Target, a two-component system response regulator from the DPANN group: MHSKIMIVDDEEDTVGLIKTLLKKEGYDVVTASSASECLKRLKEDGIDLILLDILMPEMSGRDLCIKLRKSREPYRGKIIYLSVIELLEYRKKYGKEELQKLNISDYITKPFDNRDLIRRVNAILA

Starting design, an 85-residue minibinder: SAAARRVSAAYYGIKQILQRMLMSDPTLAQIRERRAAVQEKIGTLQEILRDPGLEPALRRRAERFLRNGQWYDRKIAEAERRAAQ

Predicted starting complex, target first:
Amino acid sequence: MHSKIMIVDDEEDTVGLIKTLLKKEGYDVVTASSASECLKRLKEDGIDLILLDILMPEMSGRDLCIKLRKSREPYRGKIIYLSVIELLEYRKKYGKEELQKLNISDYITKPFDNRDLIRRVNAILA
Amino acid sequence: SAAARRVSAAYYGIKQILQRMLMSDPTLAQIRERRAAVQEKIGTLQEILRDPGLEPALRRRAERFLRNGQWYDRKIAEAERRAAQ
């Protein structure tokens, strides 16, 4: 049984790249192009890690993360933010403690180094 | 393909504009300038979608990006109205 990763991002090129990289590492990969699709797929599959884009239409990745962690049936798996928003700017806007309060395992800025992405995912799922 | 690169560039451009607006406190003039830029990129997606020979998977992608881009334009319009008050 391989760890299952969901990529939640509305940018198809980014999703395709990450999916290819993670499948090569032996992970099962599912994708969602929106917050709504993510919520639907979570009902169907056990997901060990969500790679979550922040800037998405309708419901942002941040709003989705809050919903996932604070719902009556919370998602208890790992979340890594994957975003064009720099970590320092995120902390300035939302506060230094928010990532910890939402139990975000890592914050990866786009563009990313492919080997670095793999290393950080492996570290979280090890 | 050249069309695929144009589709991706247009949508990435829209998201970069939105990122800059979200992470700053833009003036009304800046909001209007950014909205015009978003609308131009929406126009590019619409132009690409007018090609009846567009590969079906790319058409679906461009249609999704257009819908998402239009959603972002509506959110910029809301911000513009608030800033104009």

The site on the target includes an acidic stretch from Asp10 to Glu12 and Asp13, with Asp53 nearby. Beside it lie the nonpolar Leu55, Met56, Pro57, Val84 and Ile85, and a helix bearing Glu89 and Lys93. The binder meets this surface with its helices 1 and 3. All structures and outcomes here are computed rather than measured, reflecting how a structure predictor rates each variant's interface.

Each trial mutates the incumbent, the best design so far, and is judged against it.

## Trial 1

What does Ser8Asn, in helix 1 of the starting design, do?

Result: The modelled interface is about the same, so the starting design stays. Asparagine keeps serine's hydrogen bond to the target's Asp13 and also rests against that residue, apparently to little effect.

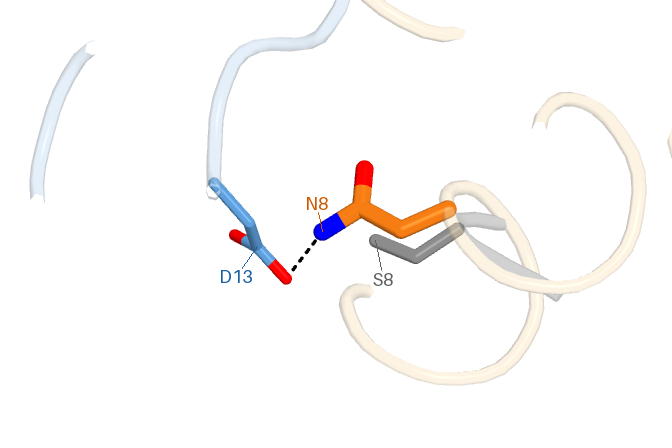
Ser8Asn beside the target's Asp13, with the old side chain gray, the new one orange and target residues blue. The close-ups each come from a single predicted structure, whose polar contacts are dashed; the description keeps to bonds found in a majority of the models.

## Trial 2

How does the binder fare with Phe65Tyr in helix 3?

Result: The modelled interface improves, and this variant becomes the incumbent. Phenylalanine only grazes the target's Asp10 and Glu12, whereas tyrosine lies against Glu11 and hydrogen-bonds to the backbone of Glu12. The hydroxyl probably suits the ring to this polar surface. Binder residues Tyr11, Leu18 and Gln19 also gain contacts.

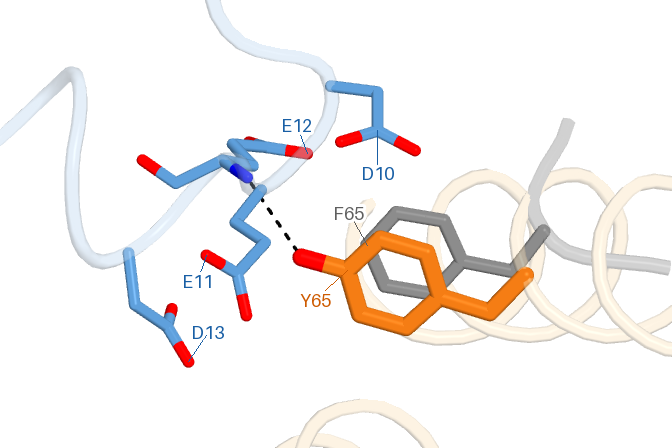
Phe65Tyr with target residues Asp10 through Asp13.

## Trial 3

What follows from Lys15Glu and Leu18Val, both in helix 1?

Result: The modelled interaction gets weaker, and neither mutation is kept. The binder's Lys15 forms salt bridges with the target's Asp10, Glu11 and Asp53. Glutamate loses them and brings a negative charge near both aspartates, while the shorter Val18 scarcely reaches the target's Leu55. Repulsion is a plausible cause, though the two effects are not separated.

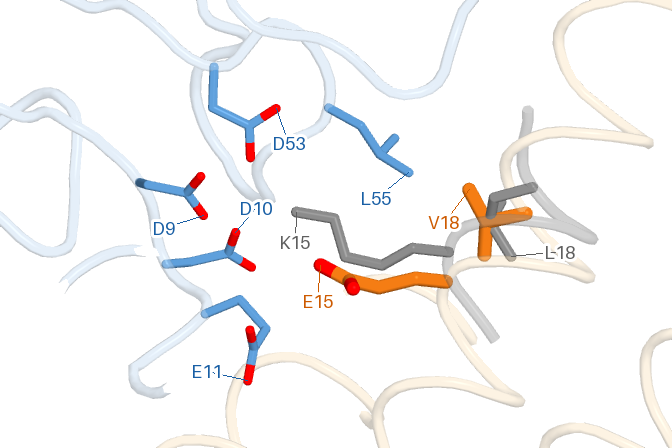
Lys15Glu and Leu18Val with the target's Asp10, Glu11, Asp53 and Leu55.

## Trial 4

What happens when helix 1 takes Tyr11His and Leu22Gln?

Result: The modelled interface deteriorates sharply, so the incumbent stands. Histidine retains the hydrogen bond to the target's Asp10 but no longer packs against it. Glutamine likewise keeps a backbone hydrogen bond to the target's Lys93 without leucine's packing. Looser contact may explain the loss, but either mutation could contribute.

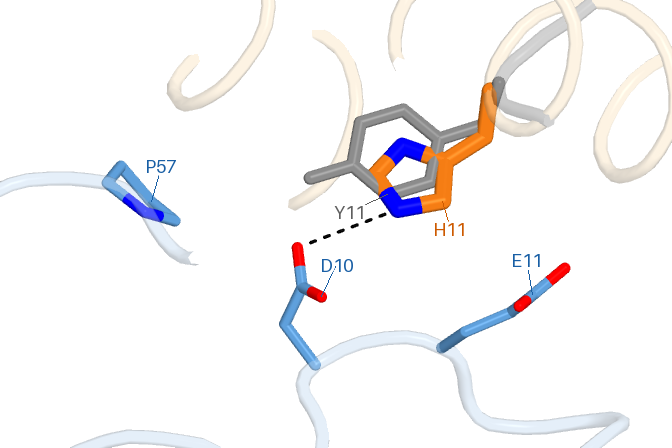
Tyr11His near the target's Asp10, Glu11 and Pro57.

## Trial 5

How do Arg64Tyr and Asn68Asp in helix 3 compare with the incumbent?

Result: The modelled interaction gets much weaker, and both are dropped. In the incumbent, Arg64 pairs with the target's Glu12 and Asn68 touches the target's Pro57. The variant cannot be placed reliably, so its contacts are unknown. Making the binder more negative opposite an acidic surface may be responsible.

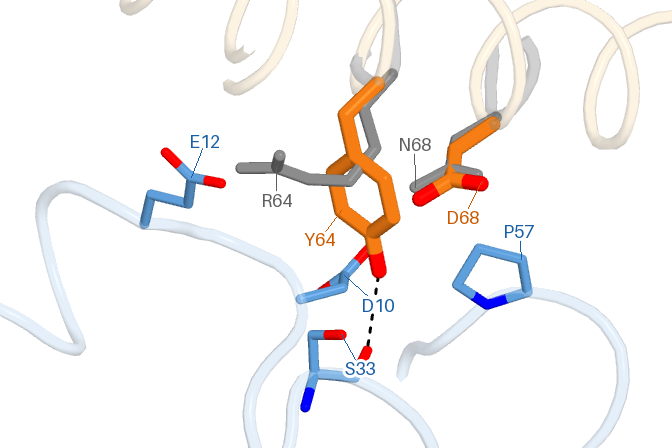
Arg64Tyr and Asn68Asp with the target's Asp10, Glu12, Ser33 and Pro57.

## Trial 6

What is the effect of Met23Val in helix 1?

Result: Little changes in the modelled interface, and methionine stays. It spans the target's Ile85, Glu89 and Lys93, while valine reaches only Glu89. The longer reach seems dispensable.

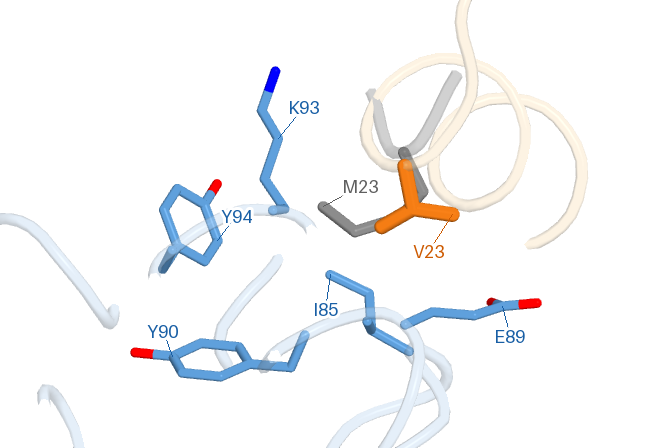
Met23Val near the target's Ile85, Glu89 and Lys93.

## Trial 7

What comes of pairing Leu22Glu in helix 1 with Gln70Asn in helix 3?

Result: The modelled interaction holds level, and the incumbent remains. Glutamate keeps the backbone hydrogen bond to the target's Lys93 and trades packing there for a hydrogen bond to the target's Tyr94, which may compensate. Binder position 70 has no consistent contact in either form.

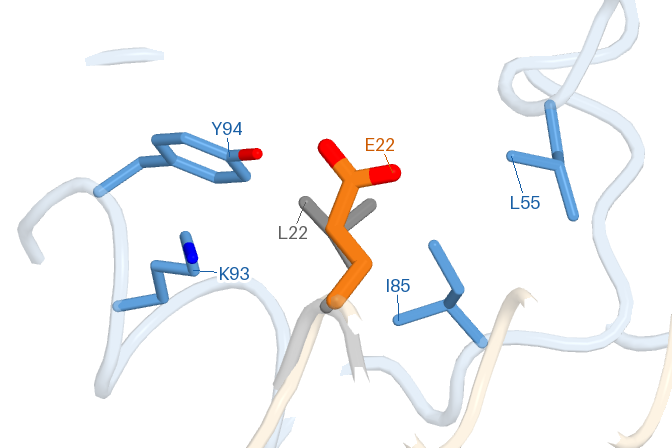
Leu22Glu with the target's Leu55, Ile85, Lys93 and Tyr94.

## Trial 8

Where do Arg61Met and Tyr65Gly, in helix 3, leave the design?

Result: The modelled interface deteriorates greatly, and the pair is discarded. The incumbent's Arg61 forms salt bridges with the target's Glu12 and Asp13, and its Tyr65 holds the same acidic stretch. No dependable arrangement emerges for the variant. Losing both the charge and the ring probably costs helix 3 its grip, and glycine may also loosen the helix.

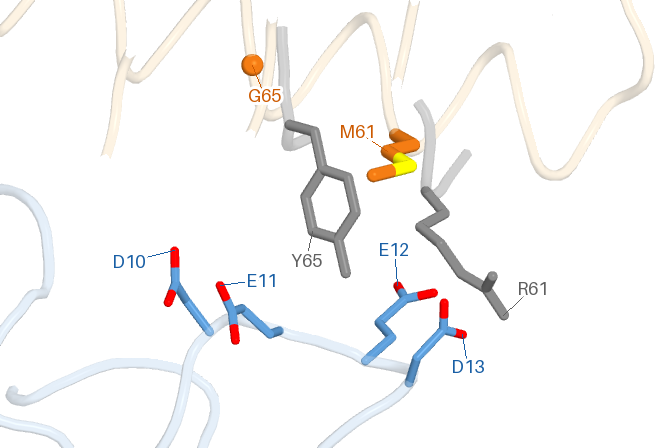
Arg61Met and Tyr65Gly with target residues Asp10 through Asp13.

## Trial 9

What if Arg61Met comes with Tyr72Ala, also in helix 3?

Result: This gives a weaker modelled interaction, leaving the incumbent in place. Methionine still touches the target's Glu12 but cannot form salt bridges. Alanine gives up the ring's packing against the target's Leu55, Met56 and Pro57. Charge pairing and nonpolar contact disappear together, so their shares are unknown.

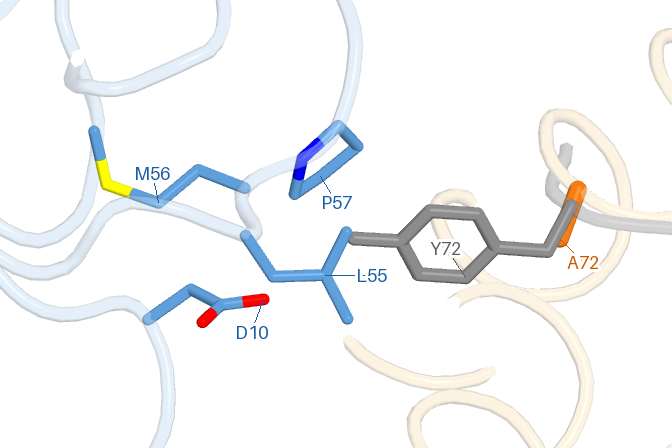
Tyr72Ala near the target's Leu55, Met56 and Pro57.

## Trial 10

What does Asn68Asp do alone?

Result: The modelled interface deteriorates, so asparagine is retained. Both side chains touch the target's Pro57, but aspartate puts a negative charge close to the target's Asp10. Their shapes are nearly identical, which points to repulsion. The larger loss in trial 5 suggests that Arg64Tyr added a cost there.

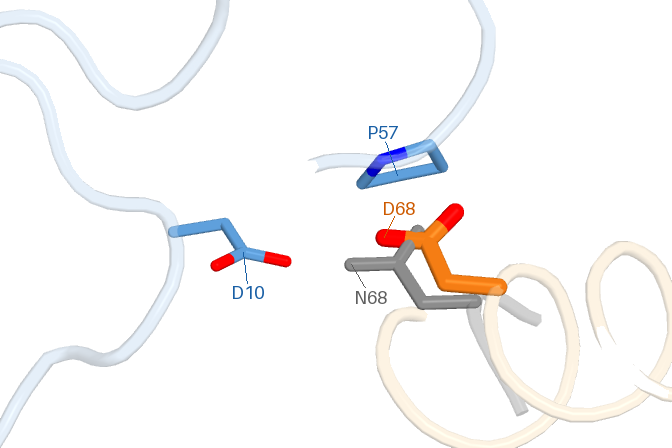
Asn68Asp with the target's Asp10 and Pro57.

## Trial 11

How does Arg64Met in helix 3 turn out?

Result: The modelled interaction is essentially unchanged, and arginine stays. Methionine replaces the salt bridge to the target's Glu12 with simple packing. This charge pair therefore looks optional, at least when the substitute maintains contact.

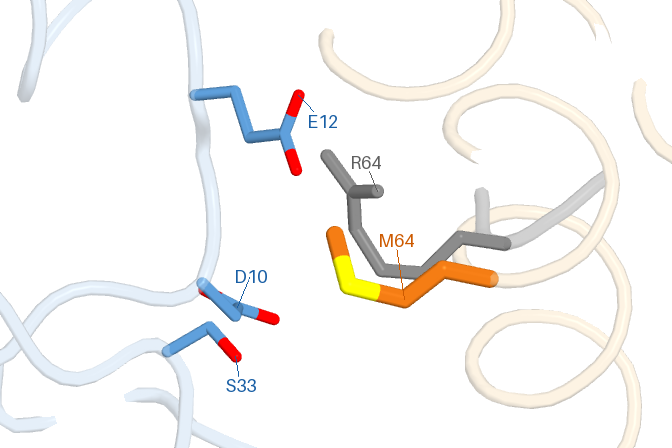
Arg64Met near the target's Asp10, Glu12 and Ser33.

## Trial 12

What happens with Tyr12Ser in helix 1?

Result: The modelled interaction gets stronger, and Ser12 joins Tyr65 in the incumbent. Tyrosine leans on the target's Val84, whereas serine merely brushes the target's Glu11. The binder's Leu18 also loses its contact with the target's Leu55. These contacts do not explain the gain.

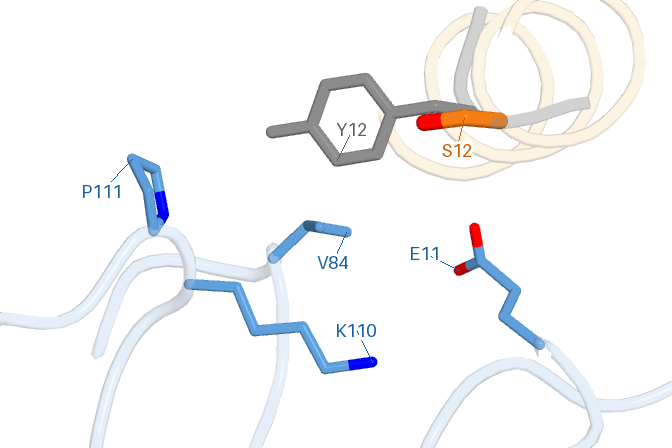
Tyr12Ser with the target's Glu11, Val84, Lys110 and Pro111.

## Trial 13

How does the design respond to Ser8Asp in helix 1?

Result: There is no clear shift in the modelled interface, so serine remains. Aspartate loses the hydrogen bond to the target's Asp13 and sits against it despite their like charges. The binder's Arg61 also loses its salt bridge to that residue. New contacts from the binder's Arg64 and Tyr65 may offset these costs.

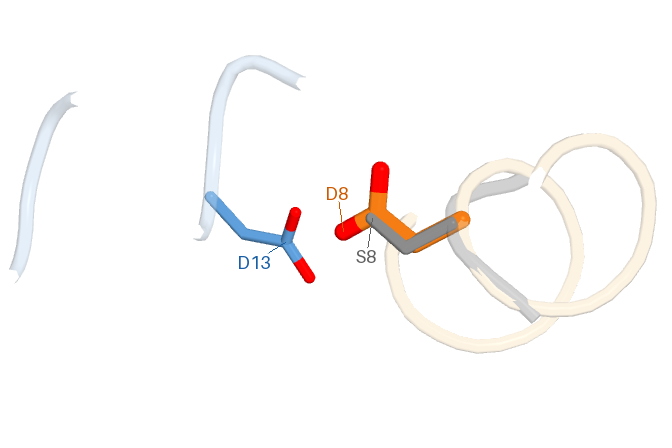
Ser8Asp beside the target's Asp13.

## Trial 14

What do Lys15Phe and Leu22Trp do together in helix 1?

Result: A far weaker modelled interaction follows, and neither is carried forward. The variant has no trustworthy placement on the target. Phenylalanine cannot reproduce lysine's salt bridges to the target's Asp10, Glu11 and Asp53, and tryptophan may be too bulky where leucine meets the target's Lys93. As in trial 3, the lysine appears important but is not tested alone.

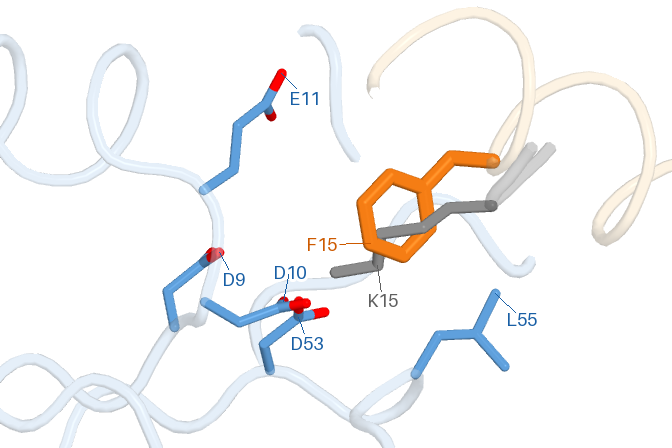
Lys15Phe among the target's Asp9, Asp10, Glu11, Asp53 and Leu55.

## Trial 15

What is the outcome of Ser8Asn with Tyr11Asn in helix 1?

Result: The modelled interface deteriorates severely, and the incumbent holds. Binder Asn11 hardly reaches the target's Asp10 and Glu11, losing tyrosine's packing and hydrogen bond. Binder Asn8 touches the target's Asp13 without hydrogen bonding. Ser8Asn alone was neutral, albeit in the starting design, so losing the tyrosine is the likelier cause.

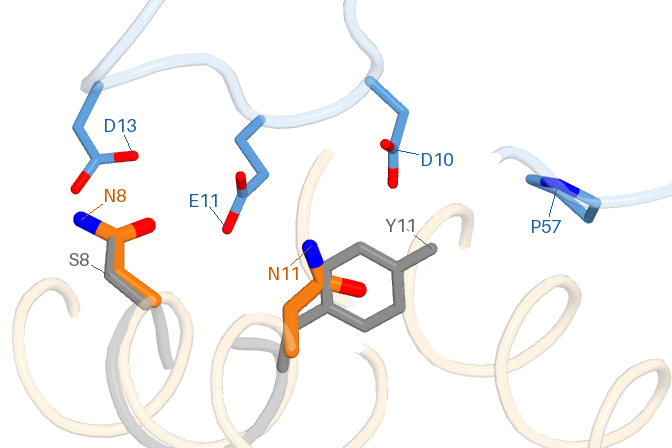
Ser8Asn and Tyr11Asn with the target's Asp10, Glu11, Asp13 and Pro57.

## Trial 16

What does Tyr72Phe in helix 3 bring?

Result: The modelled interface improves, and Phe72 enters the incumbent. The ring stays on the target's Pro57 while its other contact shifts from Leu55 to Met56. The binder's Arg64 gains a hydrogen bond to the backbone of the target's Asp10. A ring without a hydroxyl plausibly suits the nonpolar patch, since burying an unpaired polar group is costly.

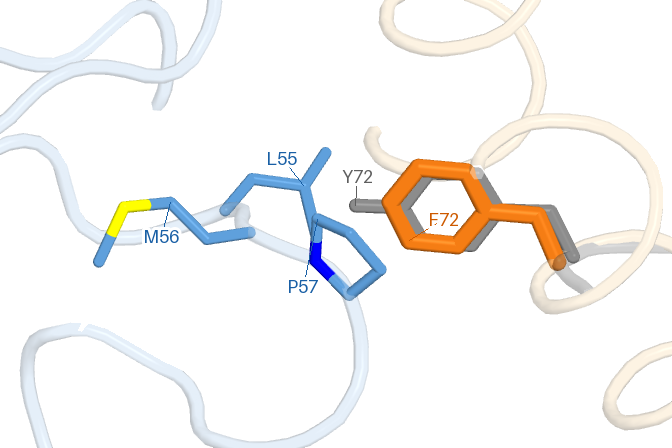
Tyr72Phe with the target's Leu55, Met56 and Pro57.

## Trial 17

How do Gln16Phe and Gln19Met in helix 1 fare?

Result: Together they make the modelled interaction stronger, and both are kept. Methionine preserves glutamine's contacts with the target's Val84 and Ile85 and adds Leu55. Binder position 16 makes no lasting contact before or after, while the binder's Ser12 gains a hydrogen bond to the target's Glu11. Better nonpolar packing is a reasonable explanation, though neither mutation can be credited alone.

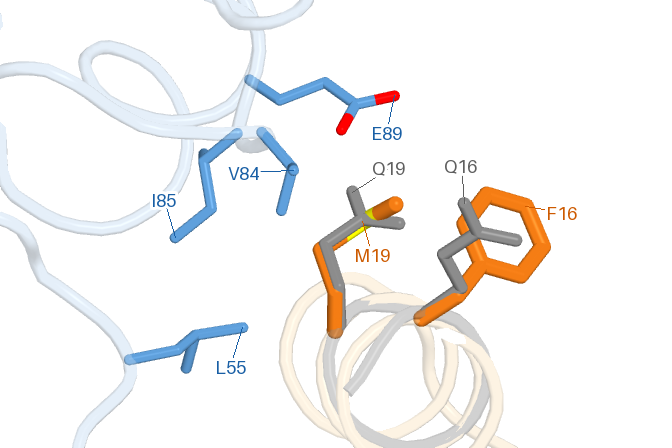
Gln16Phe and Gln19Met with the target's Leu55, Val84, Ile85 and Glu89.

## The design and its target

The best design overall carries Tyr12Ser, Gln16Phe, Gln19Met, Phe65Tyr and Tyr72Phe. Its modelled interface is far better than the starting design's and is predicted with confidence.

Final sequence: SAAARRVSAAYSGIKFILMRMLMSDPTLAQIRERRAAVQEKIGTLQEILRDPGLEPALRRRAERYLRNGQWFDRKIAEAERRAAQ

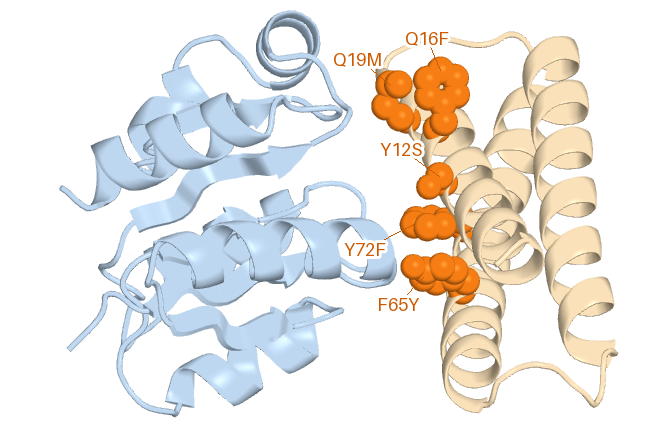
The final complex, with the target pale blue, the binder pale orange and side chains that differ from the start as orange spheres.

Against the target's acidic residues, the predictions favor positive charges and tyrosines. The binder's Lys15 and Arg61 supply salt bridges, while its Tyr11 and Tyr65 combine packing with hydrogen bonds. Of these four positions, only 65 was tested alone.

Against the target's nonpolar residues, they favor phenylalanine at binder position 72, facing Met56 and Pro57, and methionine at 19, facing Leu55, Val84 and Ile85, though the latter was tested only alongside Gln16Phe. They also prefer a small serine to tyrosine at binder position 12, and neutral asparagine to aspartate at 68. Binder positions 8, 22, 23 and 64 each tolerate some change.

The predictions argue against putting an acid at binder position 68 or, probably, 15, both close to the target's Asp10. They also disfavor every tested combination that removes Lys15 or Arg61 from the binder, or replaces its six-membered ring at 11, 65 or 72 with something smaller.